Side-chain replacements in an antibody Fv against a core-binding (CB) domain-containing protein

The target, a CB domain-containing protein from Lentisphaerota: MLTKQKKSDNWYAVFKVDRKLKWISLKTEKKKIAEARYNGLKKRFDEDRDLQKAGSFVGINHEPTKEFQIRHLPKCKLNLSELVEKHEQLKPIPPGNMKWLKIFLAWMTDKHPAIIDAAEIDFDMAINFMRKEYGKKSGKTFNNVKFALSAVWKVLISYGLVNYWTMIPSKEKDPKHYRYR

The starting antibody Fv: VH: DVQLQESGPSLVKPSQTLSLTCSVTGDSITNDYWSWIRKFPGNRLEYMGYVYSKGLTFYNPSLKSRISITRDTSKNQYYLDLNSVTTEDTATYYCANIALEYWGQGTLVTVSA VL: DIVLTQSPATLSVTPGNSVSLSCRASQSIYGVLHWYQQKSHESPRLLIKFADRLESGIPSRFSGSGSGTDFTLSINSVETEDFGMYFCQQSIDRNKTFGGGTKLEIK

This is the structural model for those sequences.
Amino acid sequence: MLTKQKKSDNWYAVFKVDRKLKWISLKTEKKKIAEARYNGLKKRFDEDRDLQKAGSFVGINHEPTKEFQIRHLPKCKLNLSELVEKHEQLKPIPPGNMKWLKIFLAWMTDKHPAIIDAAEIDFDMAINFMRKEYGKKSGKTFNNVKFALSAVWKVLISYGLVNYWTMIPSKEKDPKHYRYR
Amino acid sequence: DVQLQESGPSLVKPSQTLSLTCSVTGDSITNDYWSWIRKFPGNRLEYMGYVYSKGLTFYNPSLKSRISITRDTSKNQYYLDLNSVTTEDTATYYCANIALEYWGQGTLVTVSA
Amino acid sequence: DIVLTQSPATLSVTPGNSVSLSCRASQSIYGVLHWYQQKSHESPRLLIKFADRLESGIPSRFSGSGSGTDFTLSINSVETEDFGMYFCQQSIDRNKTFGGGTKLEIK
Repeated sequence: MLTKQKKSDNWYAVFKVDRKLKWISLKTEKKKIAEARYNGLKKRFDEDRDLQKAGSFVGINHEPTKEFQIRHLPKCKLNLSELVEKHEQLKPIPPGNMKWLKIFLAWMTDKHPAIIDAAEIDFDMAINFMRKEYGKKSGKTFNNVKFALSAVWKVLISYGLVNYWTMIPSKEKDPKHYRYR
Repeated sequence: DVQLQESGPSLVKPSQTLSLTCSVTGDSITNDYWSWIRKFPGNRLEYMGYVYSKGLTFYNPSLKSRISITRDTSKNQYYLDLNSVTTEDTATYYCANIALEYWGQGTLVTVSA
Repeated sequence: DIVLTQSPATLSVTPGNSVSLSCRASQSIYGVLHWYQQKSHESPRLLIKFADRLESGIPSRFSGSGSGTDFTLSINSVETEDFGMYFCQQSIDRNKTFGGGTKLEIK
């Protein structure tokens, strides 16, 4: 069920789990986006319930785990498989930014293959990607990757995503030709 | 230090089920997704699929009617079952994490009459 | 399936010389290409991920380059321990595929 909570600008999805109401923020003020996110979340809820009946998953019928919450936050029809297409409907992705985006999406498939909606990606995942894969690279490389992904997410804010790439501190530039004496 | 070790029979007859175990030490299998890969004679590698701690799987479409990947968290093990094998399934079988960073040593399975 | 074509199939080199191994994808995989080494009776060893990220513990004589469909693994000043099989592997999606391999052998 889709509703607004008192004292919040955001829409909420409300589900009945083990005879309790569970309120999940859809993190948007826009009803049409909230409806898309609710429908995506309901689909995942139904899929998890079907998988749980097969004995495969701890599903939404119990208190959601941290991993479940990440996987099933709003699905505003921005599947990771559609992310490039949806972005290009608003603004073309420069080739340099596309490379880093594809690398990040592949990393997500390896580290978080159950996540298929871009809205489930959070700051902890973004910082882990940057630190694990680019933490030992030059400050220039680290910053270039961060800025490329920030530019992509800046456009994706229109789909209700948070641009957590801007929250990652920039690294000092590579002092290869410049050092203190 | 994550370590993986394959175990199971080295010889399987055609039409039977090939069953292998991967034992994981140094980490809980709940902390990653776990894969099976095989290497045929002639050095061709094939990704077979993965399993997640909560039962989510992916199977290579070429195998999906014959393959099952399962796990037992209490034993820290995961398993490969490949049904209706033929001599073309003769290969060295490897277990690995999903990112293919940690590999077992591999086990040769021969399918012959 | 995304087909990865490695060339040459066999590369003979005298230790101390430099070599380049090629991997070509049947469609763009952007930068999502990884390189593995496999010596006889050993498991594959990750050398490079995402085309040019040298894995921790891998000697700096190894490097990778390329994007789109054409990728290269370079070994500067080949050492005797470098002989063996080299595979590229793509993971642009869940259905990972490997190249056919290049055998690096002593000349």

The site spans two helical stretches of the target, Met98 to Lys111 and Glu133 to Tyr134, and adjoining loop residues such as Pro113 and Lys137. Numbering is sequential along each chain rather than following an antibody scheme. All structures and effects on binding described here come from computation, not measurement. Each variant is made from and compared with the parent, the best design so far.

With heavy-chain Tyr33→Met/Tyr50→Trp and light-chain Ile92→Trp, predicted affinity decreases sharply. In the parent, heavy-chain Tyr33 rests on target Pro113, heavy-chain Tyr50 grazes that proline, and light-chain Ile92 lies against target Lys102. The variant cannot be placed reliably on the target, so its contacts are unknown. Losing a ring against proline or adding bulk could be responsible.

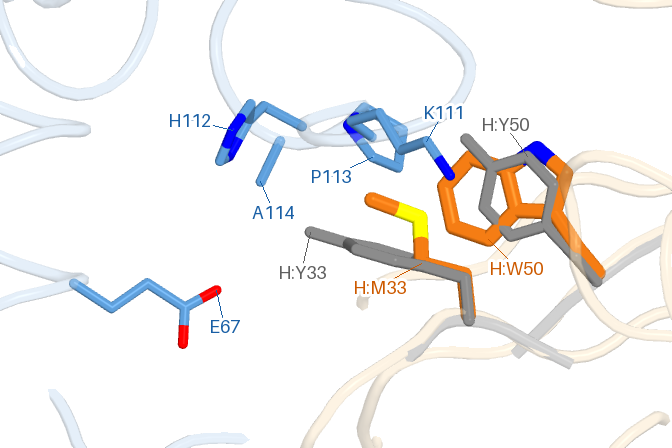
Heavy-chain Tyr33→Met/Tyr50→Trp is laid onto the parent's pose near target His112 and Pro113, with old side chains gray, new ones orange and target residues blue. Throughout, dashed lines are the polar contacts of just the one model drawn; the text goes by what most predictions agree on, which may be fewer bonds.

Heavy-chain Tyr52→Trp with light-chain Lys96→Ser gives a much poorer predicted binder. The tyrosine has no lasting target contact, whereas the lysine forms a salt bridge with target Asp110. No dependable complex emerges, but serine cannot supply that positive charge, making it the likelier cause.

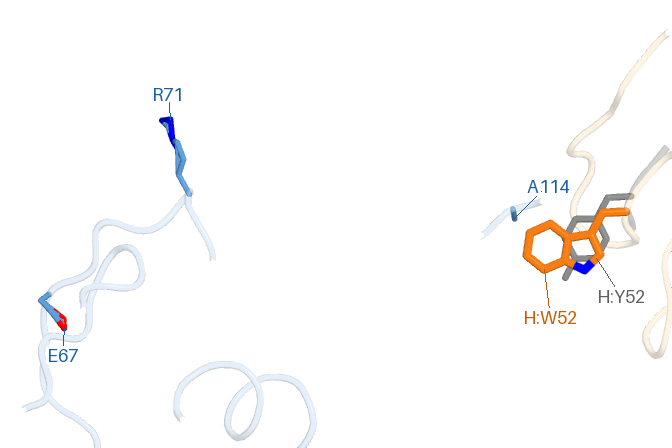
Heavy-chain Tyr52→Trp is shown with target Glu67, Arg71 and Ala114.

Heavy-chain Glu101→Asp with light-chain Arg53→Met is predicted to weaken binding greatly. The glutamate pairs with target Lys111, and the arginine lies along target Tyr134 and Lys137. Aspartate keeps the charge but shortens the reach, while methionine removes a charge. Either might matter, since the variant's position is unresolved.

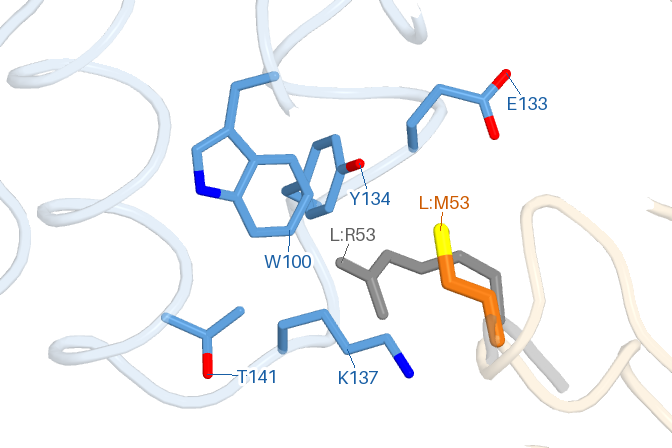
Light-chain Arg53→Met is shown with target Glu133, Tyr134 and Lys137.

For heavy-chain Ala99→Arg with light-chain Arg53→Glu, computed binding goes down steeply. The alanine sits against target Asp110, where arginine may be too large despite its complementary charge. The glutamate could attract target Lys137 but repel target Glu133. Without a trustworthy bound model, both ideas remain inferences.

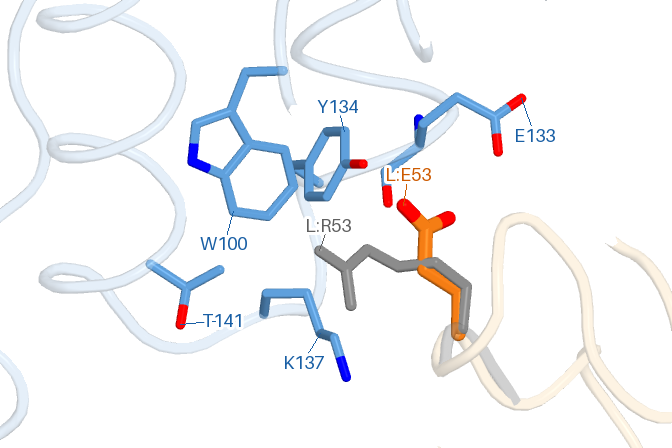
Light-chain Arg53→Glu is overlaid on the parent's pose beside target Glu133, Tyr134 and Lys137.

The light-chain Tyr30→Lys/Phe50→Trp/Arg94→Ile variant is expected to be a far weaker binder. In the parent, the tyrosine covers target Met98 and Lys102, the phenylalanine meets target Ile103 and Trp107, and the arginine only brushes target Thr109. The new contacts are uncertain, but lysine could face charge repulsion and tryptophan could crowd the hydrophobic patch.

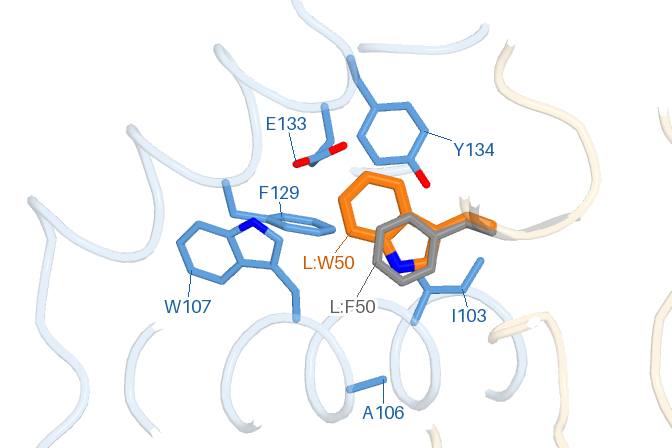
Light-chain Phe50→Trp is laid onto the parent's pose beside target Ile103, Trp107 and Tyr134.

Heavy-chain Leu56→Val/Ile98→Tyr with light-chain Arg53→Val decreases predicted affinity severely. The leucine has no consistent partner, but the isoleucine fits against target Asp110 and Pro113, where a longer aromatic side chain may not fit. Valine may also fall short of the arginine's partners, target Tyr134 and Lys137. The modelled complex is too uncertain to separate these effects.

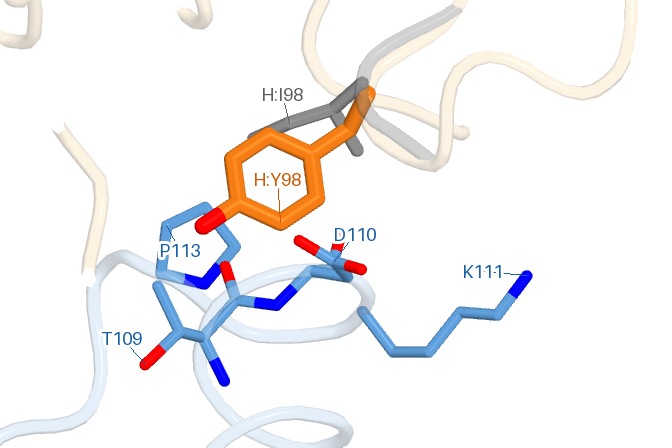
Heavy-chain Ile98→Tyr is overlaid on the parent's pose near target Asp110, Lys111 and Pro113.

Combining heavy-chain Leu56→Val with light-chain Gly31→Tyr/Phe50→Tyr yields a much poorer predicted binder. The glycine scarcely reaches target Ile103, against which the phenylalanine also rests. The variant has no clear placement, though a new ring and an extra hydroxyl could both disturb this nonpolar surface.

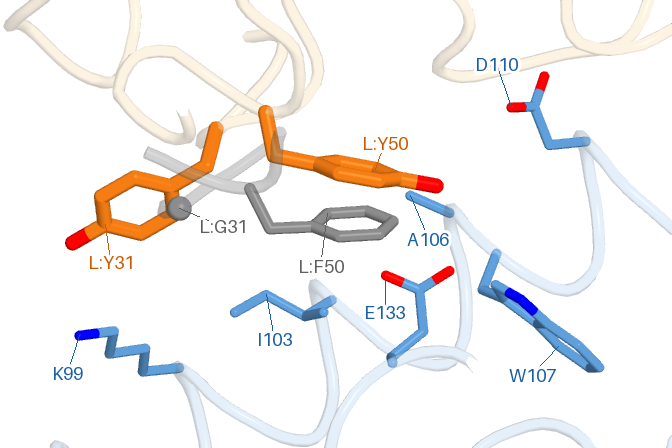
Light-chain Gly31→Tyr/Phe50→Tyr appears with target Lys99, Ile103 and Trp107.

With heavy-chain Tyr33→Leu and light-chain Tyr30→Trp/Phe50→Ile, computed binding goes down heavily. These replacements alter the aromatic contacts with target Pro113, with target Met98 and Lys102, and with target Ile103 and Trp107, respectively. Branched side chains may substitute poorly for flat rings here, although no reliable structure shows this.

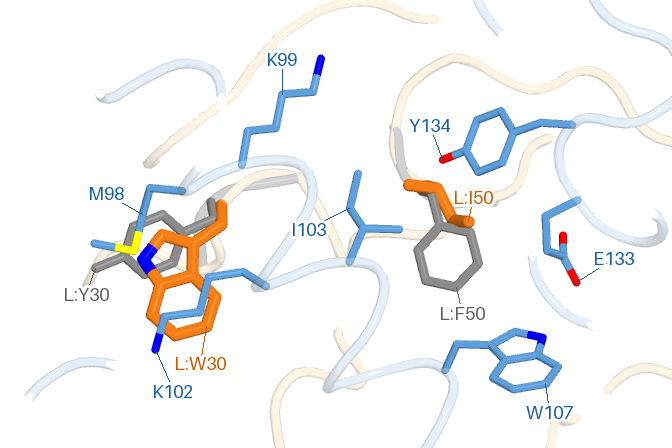
Light-chain Tyr30→Trp/Phe50→Ile is laid onto the parent's pose near target Met98, Lys102, Ile103 and Trp107.

Light-chain Tyr30→His/Asp93→Gln is predicted to weaken binding greatly. The variant's contacts cannot be assigned. Because the aspartate has no regular target partner, suspicion falls on histidine, whose smaller, more polar ring may cover target Met98 and Lys102 less well than tyrosine. The starting Fv remains the parent.

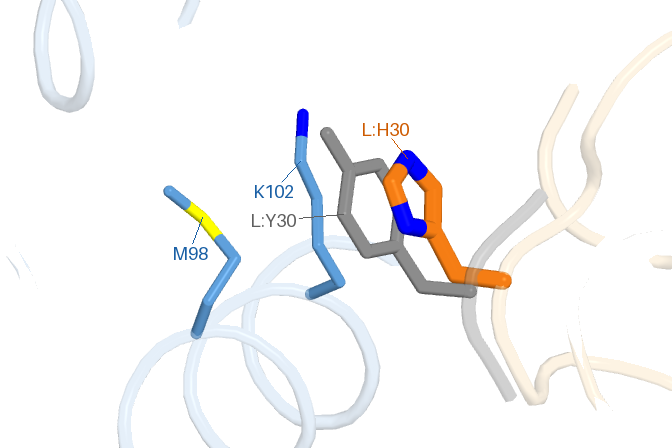
Light-chain Tyr30→His appears with target Met98 and Lys102.

With heavy-chain Ser53→Asp/Lys54→Asp, predicted affinity increases. Neither position holds a steady target contact before or after, so direct contacts do not explain the gain. One possibility is that a more negative loop suits the lysine-rich target at longer range. Both aspartates are carried forward into the new parent.

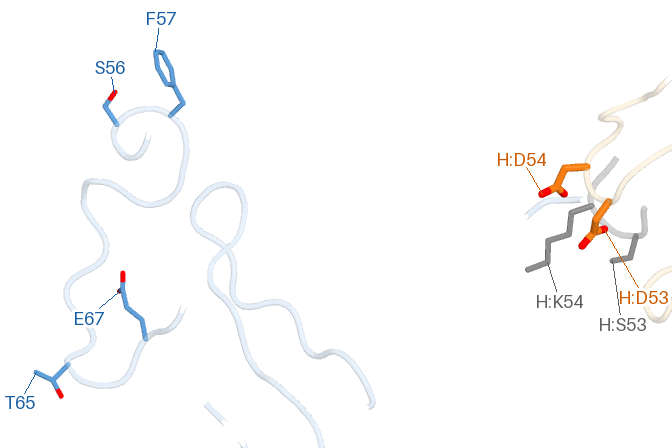
Heavy-chain Ser53→Asp/Lys54→Asp is shown with target Ser56, Phe57, Thr65 and Glu67.

Heavy-chain Tyr52→Ile with light-chain Gly31→Ala/Arg53→Ile gives a much better predicted binder. In the current parent, heavy-chain Tyr52 rests on target Pro113 and hydrogen-bonds to its backbone. Isoleucine gives up that bond but touches both target Pro113 and Ala114. Light-chain Ala31 settles against target Lys99 and Ile103, which glycine hardly reaches. Light-chain Ile53 trades the salt bridge that arginine makes with target Glu133 in this parent for packing across target Glu133, Tyr134 and Lys137.

A close approach of like charges, between light-chain Lys49 and target Lys111, also disappears. Closer packing and reduced repulsion plausibly outweigh the lost polar bonds, but no single replacement can take the credit. All three are carried forward.

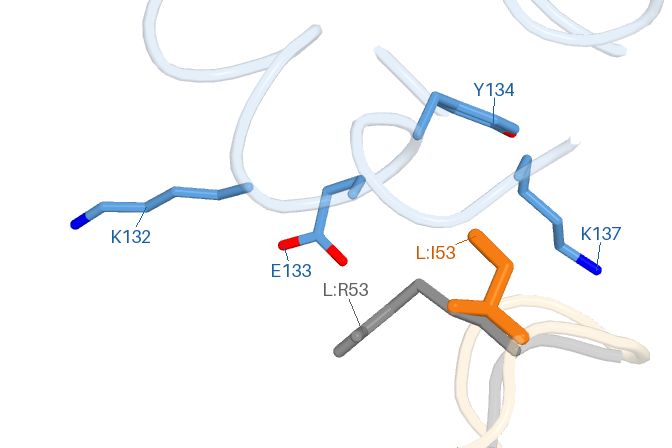
Light-chain Arg53→Ile is shown with target Glu133, Tyr134 and Lys137.

The variant with heavy-chain Tyr33→Ser/Ala99→Leu and light-chain Phe50→Tyr is expected to be a far weaker binder. Serine removes the ring on target Pro113, leucine adds bulk where alanine meets target Asp110, and tyrosine adds a hydroxyl to the ring touching target Ile103, Trp107 and Glu133. Any of these could contribute, and the bound arrangement is undetermined.

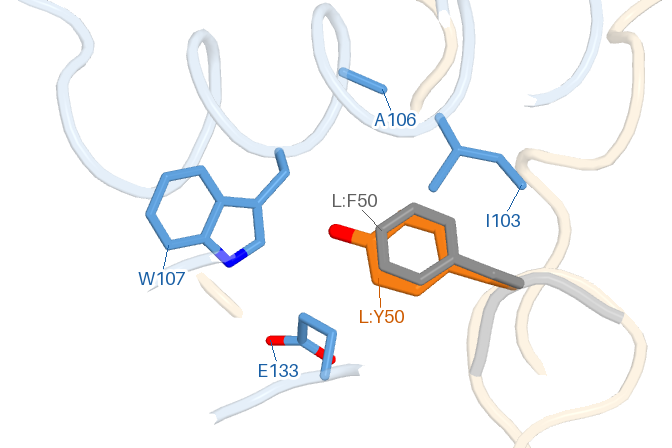
Light-chain Phe50→Tyr appears with target Ile103, Trp107 and Glu133.

For light-chain Tyr30→Asp/Ile53→Arg, computed binding goes down sharply. Aspartate still touches target Lys102 but loses the tyrosine's contact with target Met98. Arginine keeps target Tyr134 and Lys137 while exchanging target Glu133 for Trp100. Elsewhere, light-chain Phe50 leaves target Trp107, and light-chain Asp52 loses its backbone hydrogen bond to target Lys137. The disturbance thus appears to spread beyond the replaced residues, and placing an acid beside a lysine does not compensate.

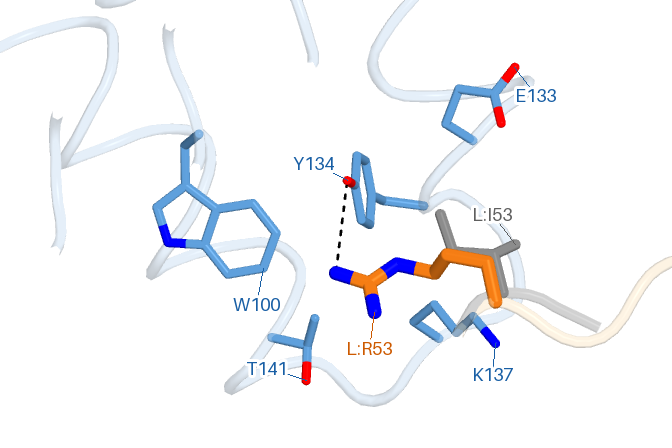
Light-chain Ile53→Arg is shown with target Trp100, Glu133, Tyr134 and Lys137.

Heavy-chain Tyr33→Arg/Ile52→Val with light-chain Ala31→Phe greatly decreases predicted affinity. Both heavy-chain residues in the parent contact target Pro113, and the alanine lies against target Lys99 and Ile103. With no credible placement for the variant, one can only infer that packing on the proline suffers or that phenylalanine overfills a space suited to a methyl group. The parent is retained.

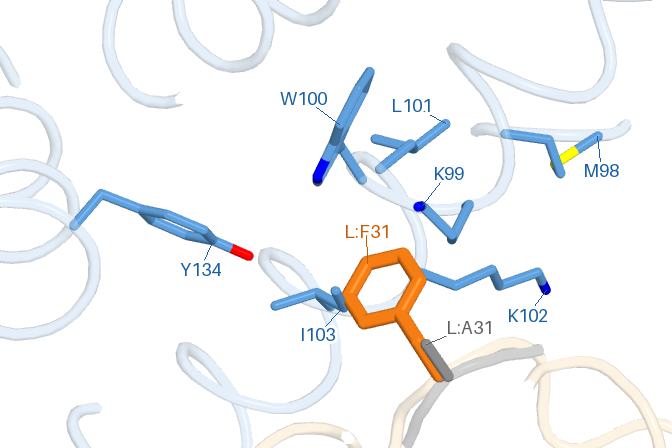
Light-chain Ala31→Phe is overlaid on the parent's pose near target Lys99, Lys102 and Ile103.

The best design, a far better predicted binder than the starting Fv, carries heavy-chain Tyr52→Ile/Ser53→Asp/Lys54→Asp and light-chain Gly31→Ala/Arg53→Ile: VH: DVQLQESGPSLVKPSQTLSLTCSVTGDSITNDYWSWIRKFPGNRLEYMGYVIDDGLTFYNPSLKSRISITRDTSKNQYYLDLNSVTTEDTATYYCANIALEYWGQGTLVTVSA VL: DIVLTQSPATLSVTPGNSVSLSCRASQSIYAVLHWYQQKSHESPRLLIKFADILESGIPSRFSGSGSGTDFTLSINSVETEDFGMYFCQQSIDRNKTFGGGTKLEIK

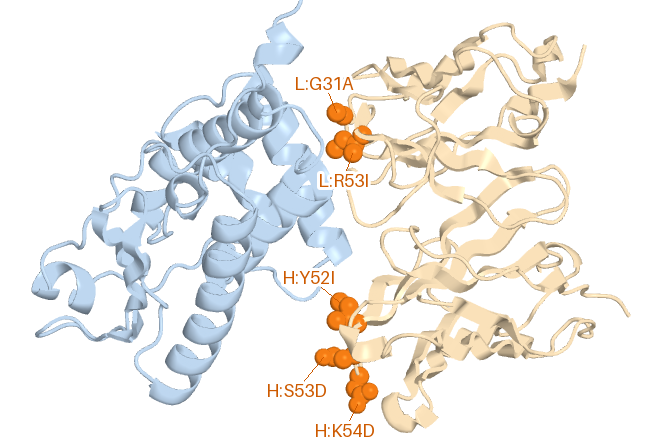
The whole final complex shows the target in pale blue and the Fv in pale orange, with side chains that differ from the start as orange spheres.

Against this target, the predictions favor closely fitted packing supported by complementary charges. The aromatic contacts come from heavy-chain Tyr33 on target Pro113, light-chain Tyr30 on target Met98 and Lys102, and light-chain Phe50 on target Ile103 and Trp107. Small side chains suit light-chain Ala31 and Val32 and heavy-chain Ala99, which lie against the helix. Isoleucine serves at heavy-chain positions 52 and 98 beside target Pro113, at light-chain 53 beside target Tyr134, and at light-chain 92 beside target Lys102.

The favored design pairs heavy-chain Glu101 with target Lys111, and light-chain Lys49, Asp52 and Lys96 with target Glu133, Lys137 and Asp110, respectively. It also has acidic residues at heavy-chain 53 and 54, outside the contact surface. The predictions disfavor variants that exchange the three aromatic residues, alter heavy-chain Glu101 or light-chain Lys96, or put large side chains at light-chain 31 or heavy-chain 99. Hydrophobicity alone is no guarantee, since methionine and valine at light-chain 53 occur in much poorer predicted binders. Because every variant combines replacements, these preferences are firmer for the combinations than for any one position.